Side-chain replacements in a minibinder for a Nitrosotalea Roadblock/LAMTOR2 protein

The target is a Roadblock/LAMTOR2 domain-containing protein from Nitrosotalea, and the sequence used may represent one domain of it.

Target sequence: MSIIHDNYFEFDILCNDIANLDNDVEFVAVLNHKGRVIETKARENGIDKILTMQKKEMFFMQCVLQISMNRDHDDEFGKVKSSILERERSTTLLFEFFNYVILVVSRPGLNPIQLKNSIMEKMNNIKKADLVC

Starting binder, 89 residues: NAKLKYLFKFLELLSDYLQDAKEERGDEDDDDELEKIDAQIDRAKQQLRQLSDDDDDDSDDDEIRKAAKDVYKIAEEIIAFVEKRRERR

This is the structural model for those sequences.
């Protein structure tokens, strides 16, 4: 008997591995399809010091909505791999992982394509290990 | 219309968030605020349905923009209410 969904993946390890990719990765979260936080990792000066809890909840819902809206074209273009939004003071990266959304917030100076590739490598490694049964 | 579809999905997420909070043990003094919030959600859904039904060439971008502002205000009220209710536990 397997544990349903919330405990199938080692999301705490994934969040830590992503946060450790670079000191400028400020916040990592795994969100379910309703925008609820399953697991998170934040640096001391990360997003928690910039956003109130109320603004974080709004932000999380908007992140999962972006992914949900993009699924309309999966038949034409395949599934979304990543979404990157660069702002003056932050970069947001979103990834689809099964029915979860992985959210990463970093400082703006990082190369977002290199960071995206490193995050996807971490996601793929945990997926392979969890599916060997 | 992609903007209207987004706003419908957002209201669905907000309704689910509020419903999850209603099912949690909470302060019974909240019933009047919950009724007000539910009425706001229903009015916003009705407004969006009307705008969706008028999706011929006569669409009014200003009405869609106003509807988006209303949904965002409702979102702020719902999230603030739920966070305050959870802090009282």
């Amino acid at each position: 008997m397997s544990i349903i969904h919330d405990n199938y993946f080692e999301f705490d390890i994934l969040c830590n591995d992503i946060a450790n990719l670079d000191n400028d990765v400020e916040f990592v979260a795994v969100l379910n399809h309703k925008g609820r936080v399953i697991e998170t990792k934040a640096r001391e000066n990360g997003i928690d010091k910039i956003l109130t809890m109320q603004k974080k909840e709004m932000f999380f819902m908007q992140c999962v909505l972006q992914i949900s809206m993009n699924r309309d074209h999966d038949d034409e273009f395949g599934k979304v791999k990543s979404s990157i939004l660069e702002r003056e003071r932050s970069t947001t990266l979103l990834f689809e992982f099964f029915n979860y959304v992985i959210l990463v917030v970093s400082r703006p100076g990082l190369n977002p394509i290199q960071l995206k590739n490193s995050i996807m490598e971490k996601m793929n490694n945990i997926k392979k290990a969890d599916l060997v049964c | 219309n992609a903007k209207l579809k987004y706003l419908f999905k957002f209201l669905e997420l907000l309704s689910d968030y509020l419903q999850d909070a209603k099912e949690e043990r909470g302060d019974e003094d909240d019933d009047d605020e919950l009724e007000k919030i539910d009425a706001q959600i229903d009015r916003a859904k009705q407004q969006l349905r009307q705008l969706s039904d008028d999706d011929d060439d006569d669409s009014d971008d200003d009405e869609i923009r106003k509807a988006a502002k209303d949904v965002y205000k409702i979102a702020e009220e719902i999230i603030a209410f739920v966070e305050k209710r959870r802090e009282r536990r």

The target site is a methionine-rich helical surface between Met53 and Asp72, flanked by a loop bearing His33, Lys34 and Arg36. The binder faces it with helices 1 and 3. All structures and effects below come from computational prediction and may differ from real binding. Each mutant carries replacements made in the current lead, initially the starting binder, and is compared with that lead.

1. p.Leu13Tyr/p.Asp16Glu makes for a much worse predicted binder. In helix 1 of the lead, Leu13 rests against target Lys34, Met61 and Leu65, and Asp16 lies along target Lys34. The mutant cannot be placed reliably on the target. A bulky phenol may fit poorly where leucine sits, although the two replacements are not separated here.

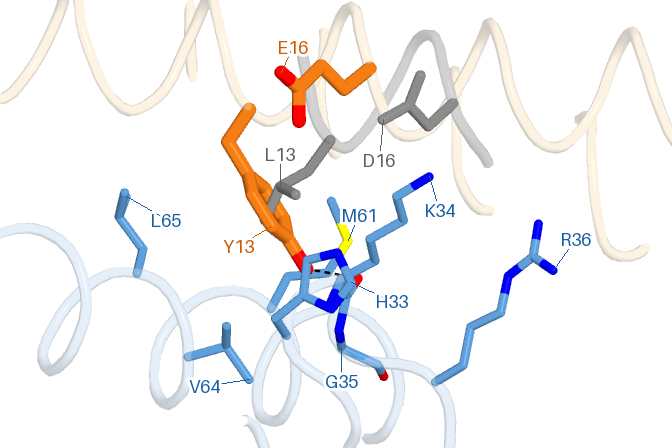
Close-up of p.Leu13Tyr/p.Asp16Glu near target Lys34, Met61 and Leu65, with old side chains in gray, new ones in orange and target residues in blue. In every panel, a dashed line is a polar contact in that particular model; only those that persist from model to model count as bonds in the text.

2. For p.Leu13Met/p.Asp16Glu, predicted affinity is similar to that of the current lead, which is retained. Flexible, nonpolar Met13 keeps the leucine's partners and also reaches target Val64. The longer Glu16 adds a hydrogen bond to target His33. Possibly offsetting these gains, binder Asp20 loses its salt bridge to target Arg36, and binder Arg86 approaches that same positive residue. Since Glu16 is tolerated here, Tyr13 is the likelier problem in mutant 1.

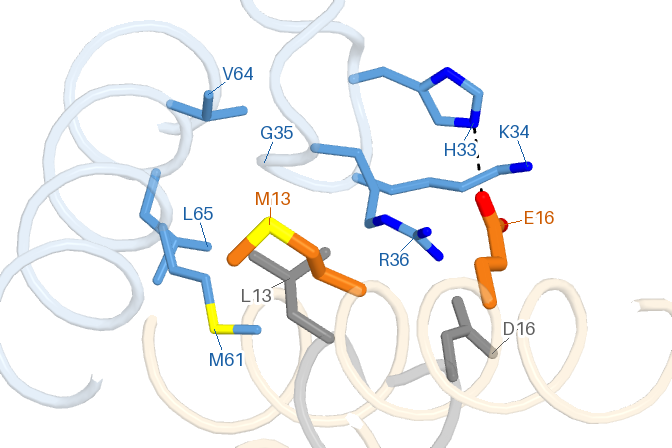
p.Leu13Met/p.Asp16Glu with target His33, Lys34, Met61, Val64 and Leu65.

3. The computed outcome of p.Tyr17His/p.Ala75Leu is a large loss of target engagement. Tyr17 in helix 1 originally spans target Arg36 and Met61, while Ala75 in helix 3 meets target Met58. No dependable binding mode emerges for the mutant. Histidine offers less nonpolar surface and leucine needs more room than alanine, so either could be responsible.

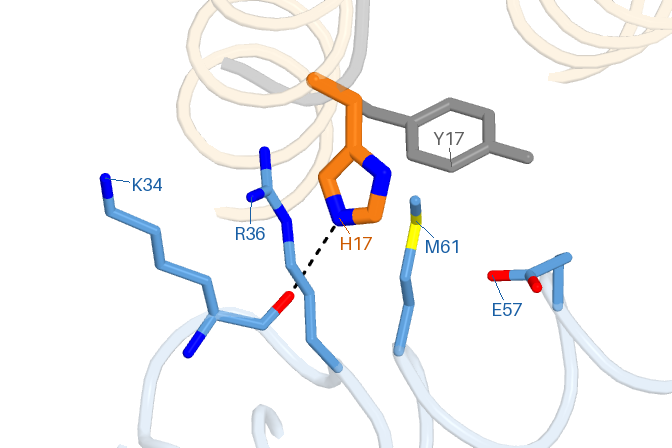
p.Tyr17His with target Lys34, Arg36, Glu57 and Met61.

4. With p.Ala2Pro/p.Tyr72Glu, we expect looser binding. Binder position 2 only grazes target Met69 before and after. Binder Tyr72, in helix 3, brushes target Met58 and Gln62, whereas glutamate retains only the faint Met58 contact. The salt bridge from binder Asp20 to target Arg36 also disappears. A charge may suit the methionine's surroundings less well than a ring, but such marginal contacts explain little.

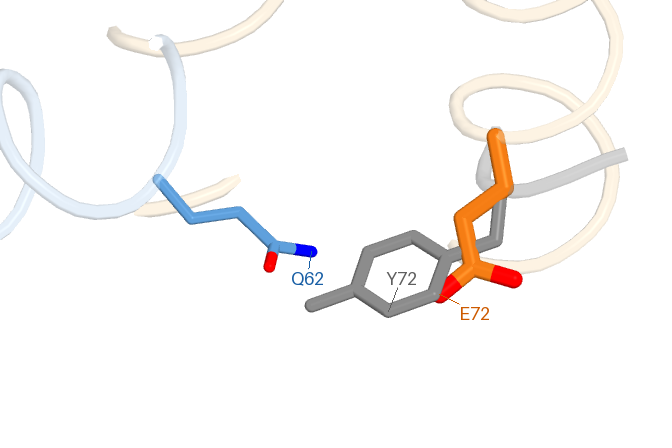
p.Tyr72Glu beside target Gln62.

5. The p.Leu13Val/p.Glu76Leu mutant is predicted to associate far less readily than the current lead. Its position on the target is uncertain. Valine has a shorter reach than Leu13 toward target Met61 and Leu65, and favors helices less. Glu76 in helix 3 has a backbone-mediated hydrogen bond with target Gln54, which a side-chain change need not break, so the leucine's role is unclear.

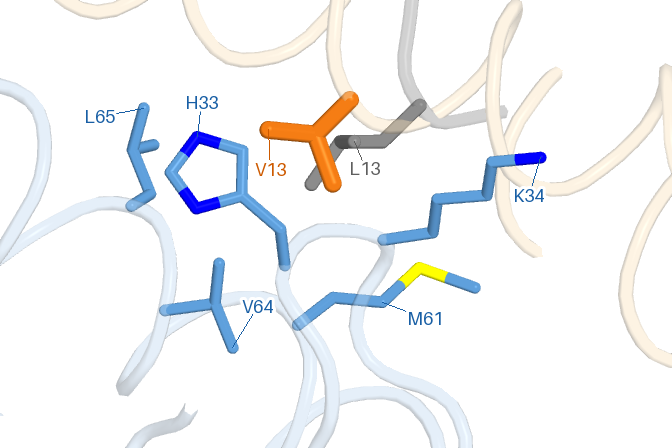
p.Leu13Val with target Lys34, Met61 and Leu65.

6. Predicted binding under p.Phe10Tyr/p.Leu13Met is impaired. Phe10 in helix 1 nestles among target Met58, Met61 and Leu65. Tyrosine gives up Met58, as does binder Ala75, while Met13 makes the same contacts as in mutant 2. That comparison points to Tyr10, whose hydroxyl may be unwelcome among these nonpolar side chains.

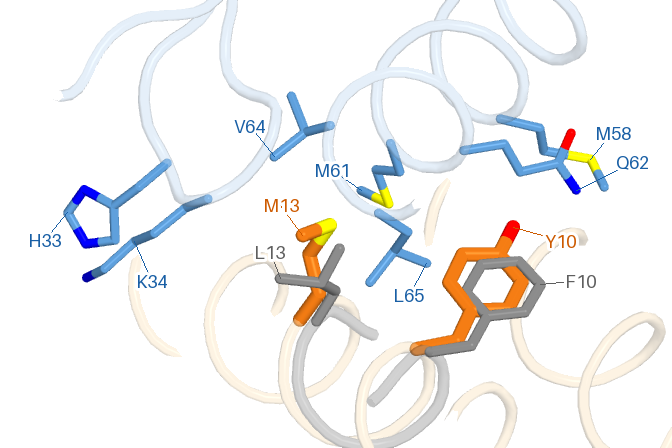
p.Phe10Tyr/p.Leu13Met with target Met58, Met61, Val64 and Leu65.

7. p.Asp16Glu/p.Asp57Gln leaves predicted binding essentially unchanged, and the lead stands. Glu16 lies against target Lys34 as aspartate did, this time without a hydrogen bond to target His33. Binder position 57 is in a loop and has no persistent target contact in either form. Binder Glu83 is no longer close to the like-charged target Glu57, with no evident benefit.

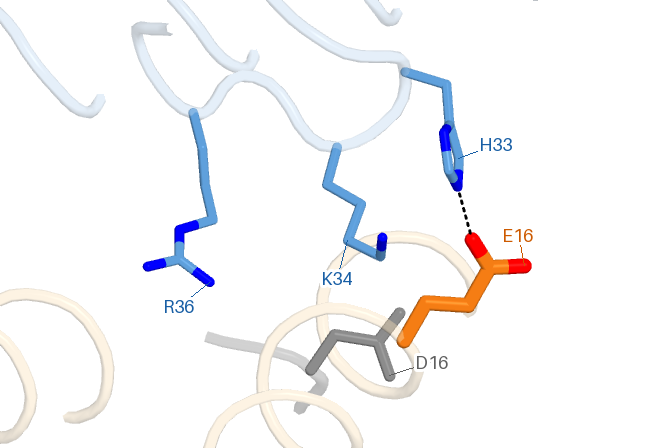
p.Asp16Glu with target His33, Lys34 and Arg36.

8. For p.Leu13Phe/p.Asp16Leu, computed affinity is much lower. The model cannot settle on an arrangement for the complex. Phenylalanine is nonpolar, but its rigid ring may be the wrong shape for the space between target Lys34, Met61 and Leu65. Leu16 also removes a negative charge beside the target's basic loop, and the two effects cannot be disentangled.

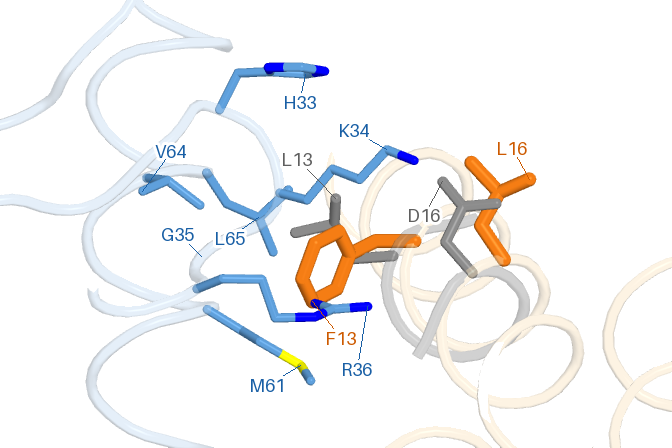
p.Leu13Phe/p.Asp16Leu overlaid on the earlier design's pose, with target Lys34, Met61 and Leu65.

9. The expected outcome of p.Lys5Arg/p.Glu76Asp is a loss of engagement. Like lysine, Arg5 in helix 1 lies against target Met69 and forms a salt bridge with target Asp72. Asp76 keeps the backbone hydrogen bond with target Gln54. Both charges are conserved, and the contacts do not account for the decline.

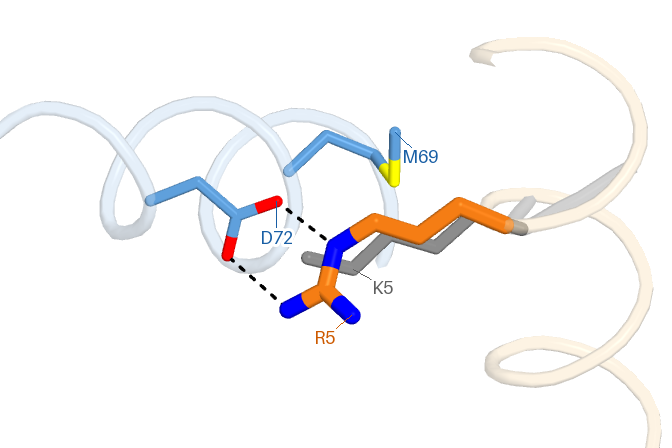
p.Lys5Arg with target Met69 and Asp72.

10. Introducing p.Tyr6His/p.Leu13His gives much looser predicted binding. In the lead, Tyr6 in helix 1 covers target Leu65 and Met69, next to the patch occupied by Leu13. The mutant has no well-defined placement. Both replacements bring polar imidazoles to a largely nonpolar surface, plausibly making it less favorable to bury.

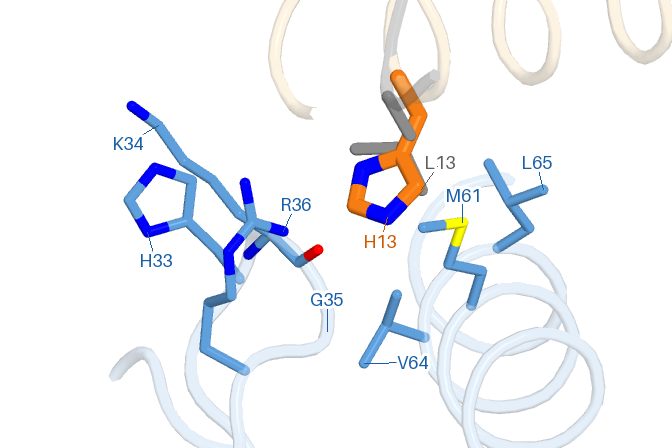
p.Leu13His superimposed on the earlier design's pose, with target Lys34, Met61 and Leu65.

11. With p.Tyr17Glu/p.Glu83Arg, the binder is expected to associate less readily. Glu83 in helix 3 originally touches target Met53 and sits near target Glu57, a potentially repulsive pairing. Arginine could in principle complement that acid, but the mutant's docking is too uncertain to tell. Removing the Tyr17 ring from target Met61 may outweigh any electrostatic gain.

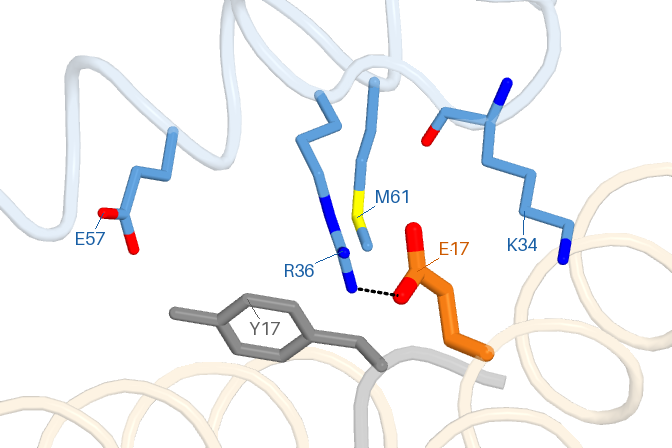
p.Tyr17Glu with target Arg36, Glu57 and Met61.

12. Modelled binding under p.Gln19Glu/p.Glu83Ile is greatly improved, and this mutant becomes the current lead. Position 19 in helix 1 has no lasting contact with the target before or after. Ile83 keeps target Met53, adds target Gln54 and removes the negative charge near target Glu57. A nonpolar side chain against methionine, free of that repulsion, is the likely explanation, though Glu19 is not tested separately.

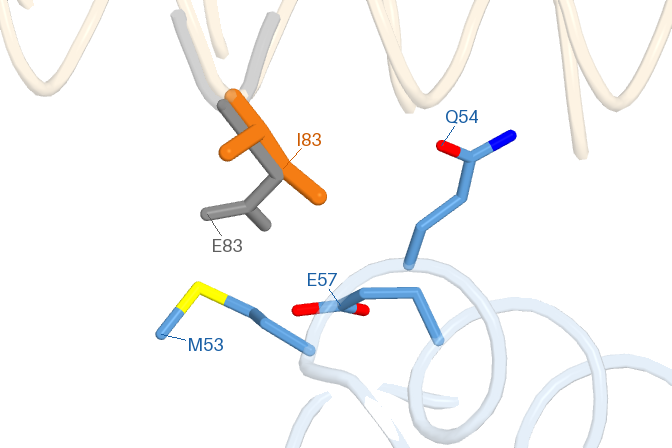
p.Glu83Ile with target Met53, Gln54 and Glu57.

13. p.Leu13Val/p.Tyr17Thr makes for a worse binder in the prediction. Val13 keeps target Lys34 and Met61 but no longer reaches Leu65. Tyr17, which in this lead lies across target Glu57 and Met61, becomes a threonine touching only Met61. Binder Arg86 gains a salt bridge to target Glu57, apparently too little to compensate for the smaller, β-branched side chains.

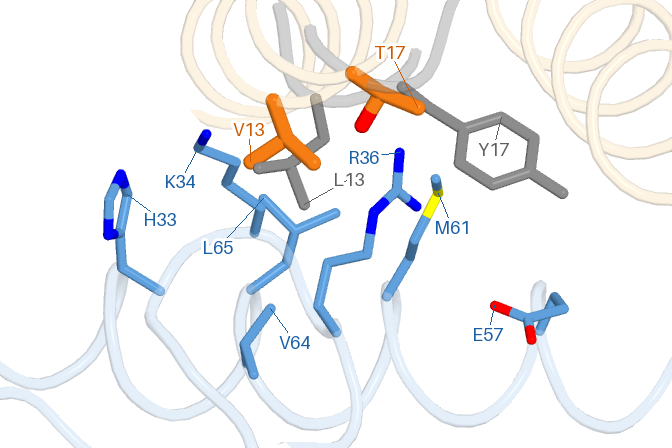
p.Leu13Val/p.Tyr17Thr with target Lys34, Glu57, Met61 and Leu65.

14. For p.Tyr6Arg/p.Tyr17Met, predicted affinity is far below that of the current lead. No trustworthy complex is obtained. Arg6 brings a charge to the position facing target Leu65 and Met69, and Met17 substitutes a narrow chain for the ring over target Glu57 and Met61. Losing either aromatic surface could contribute.

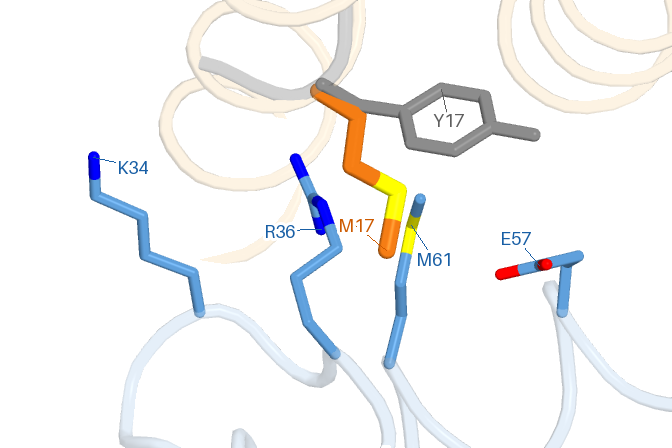
p.Tyr17Met placed on the earlier design's pose, with target Arg36, Glu57 and Met61.

15. The predicted result of p.Tyr17Met/p.Asp20Tyr is a large loss of engagement. Met17 holds target Met61 but not Glu57. In helix 1, Tyr20 exchanges the aspartate's salt bridge with target Arg36 for a hydrogen bond to target Asn32 and packing against target Lys34 and Arg36. These new contacts seem a poor substitute for the lost charge pair and the Tyr17 ring.

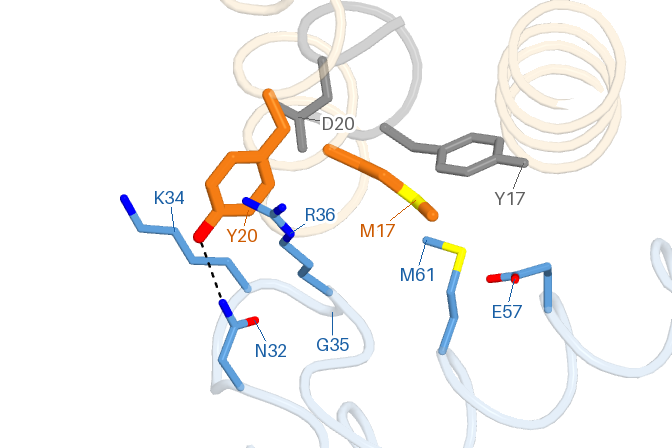
p.Tyr17Met/p.Asp20Tyr with target Asn32, Lys34, Arg36 and Met61.

16. With p.Asp16Glu/p.Ala21Val, we expect tighter binding, and the mutant becomes the current lead, retaining Glu19 and Ile83. Glu16 stays against target Lys34 and gains a hydrogen bond to target His33. Val21 in helix 1 lightly contacts target Arg36, where alanine had no stable partner. Binder Tyr17 and Asp20 now lean on target Lys34, and binder Glu24 forms a salt bridge with target Arg36. The binder thus appears better seated against the basic loop. Glu16 brought no net gain in mutants 2 and 7, so Val21 or the combination may matter, although the background also differs.

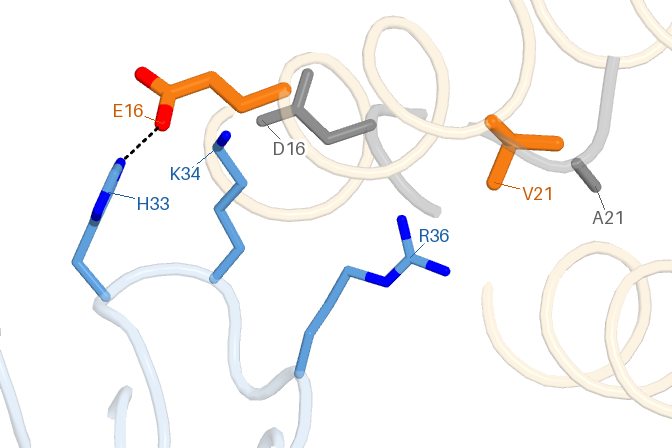
p.Asp16Glu/p.Ala21Val with target His33, Lys34 and Arg36.

17. The p.Lys5His/p.Glu24Gln mutant associates much less readily in the model. His5 still touches target Met69, but a hydrogen bond replaces the salt bridge with target Asp72. Gln24, in a binder loop, only skims target Arg36. Binder Lys9, Phe10 and Glu16 also lose contacts with target Ser68, Met61 and His33, respectively. Neutralizing charge pairs at both ends of helix 1 may loosen it along its length.

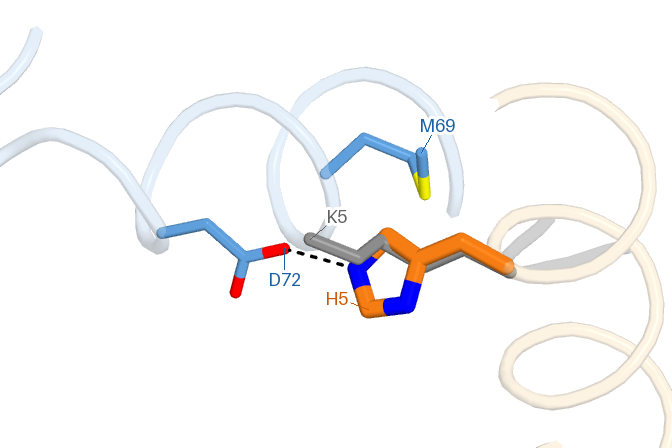
p.Lys5His with target Met69 and Asp72.

18. Computed binding under p.Glu24Tyr/p.Ile83Leu is severely impaired. Leu83 preserves the isoleucine's contacts with target Met53 and Gln54, whereas Tyr24 forfeits the salt bridge to target Arg36 and finds no steady partner. Binder Glu16 loses its hydrogen bond to target His33, and binder Tyr17 parts from target Lys34. Together with mutant 17, this suggests that Glu24 helps secure the target loop, though a shape effect at position 83 remains possible.

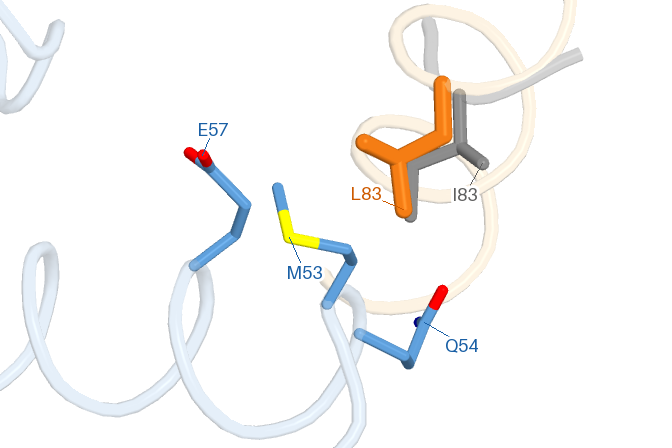
p.Ile83Leu with target Met53, Gln54 and Glu57.

19. p.Phe10Ala/p.Asp20Leu makes for a far worse predicted binder, whose location on the target is unresolved. Alanine removes the ring that covers target Met61 and Leu65. Leucine cannot reproduce the salt bridge that Asp20 makes with target Lys34 in this lead. Either the missing nonpolar bulk or the missing charge could be costly.

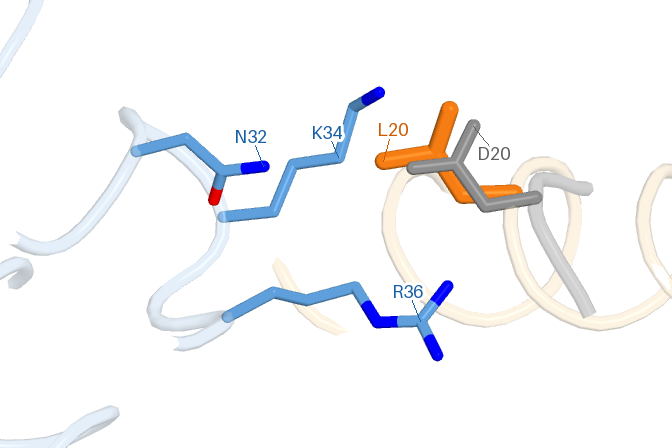
p.Asp20Leu mapped onto the earlier design's pose, with target Asn32, Lys34 and Arg36.

The best design overall is mutant 16, which differs from the start by p.Asp16Glu/p.Gln19Glu/p.Ala21Val/p.Glu83Ile. It is predicted to bind far better than the starting binder, and its interface is modelled with confidence.

Final sequence: NAKLKYLFKFLELLSEYLEDVKEERGDEDDDDELEKIDAQIDRAKQQLRQLSDDDDDDSDDDEIRKAAKDVYKIAEEIIAFVIKRRERR

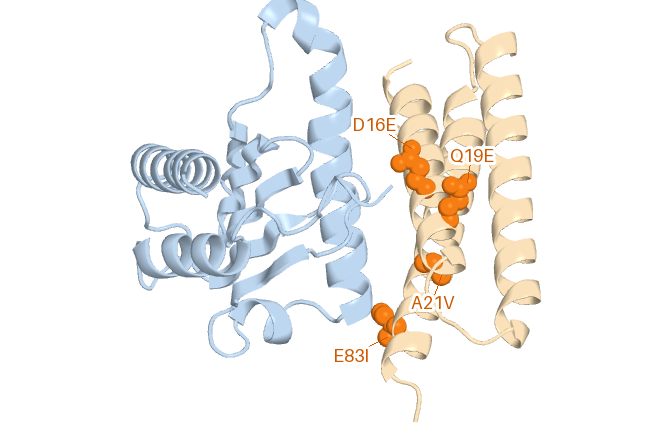
The whole final complex, with the target in pale blue, the binder in pale orange and side chains that differ from the start as orange spheres.

For this target, the predictions favor a nonpolar center bordered by complementary charges, with the caveat that every replacement is tested in a pair. Binder Tyr6, Phe10, Leu13, Leu14 and Tyr17 cover the surface formed by target Met61, Leu65 and Met69. The original aromatics are preferred at positions 6, 10 and 17. Position 13 suits leucine or methionine, whereas mutants with a ring or valine there fare worse. On helix 3, Tyr72, Ala75, Glu76 and Ile79 surround target Met58, and Glu76 hydrogen-bonds to target Gln54. Position 83 favors nonpolar isoleucine beside target Met53 over an acid near target Glu57.

At the edges, the models favor binder Lys5 and Lys9 opposite target Asp72, and binder Glu16, Asp20 and Glu24 opposite target His33, Lys34 and Arg36, with Val21 alongside. The changes to avoid, on these predictions, are shrinking the central side chains, making them more polar, and giving up the flanking salt bridges, even in exchange for additional packing.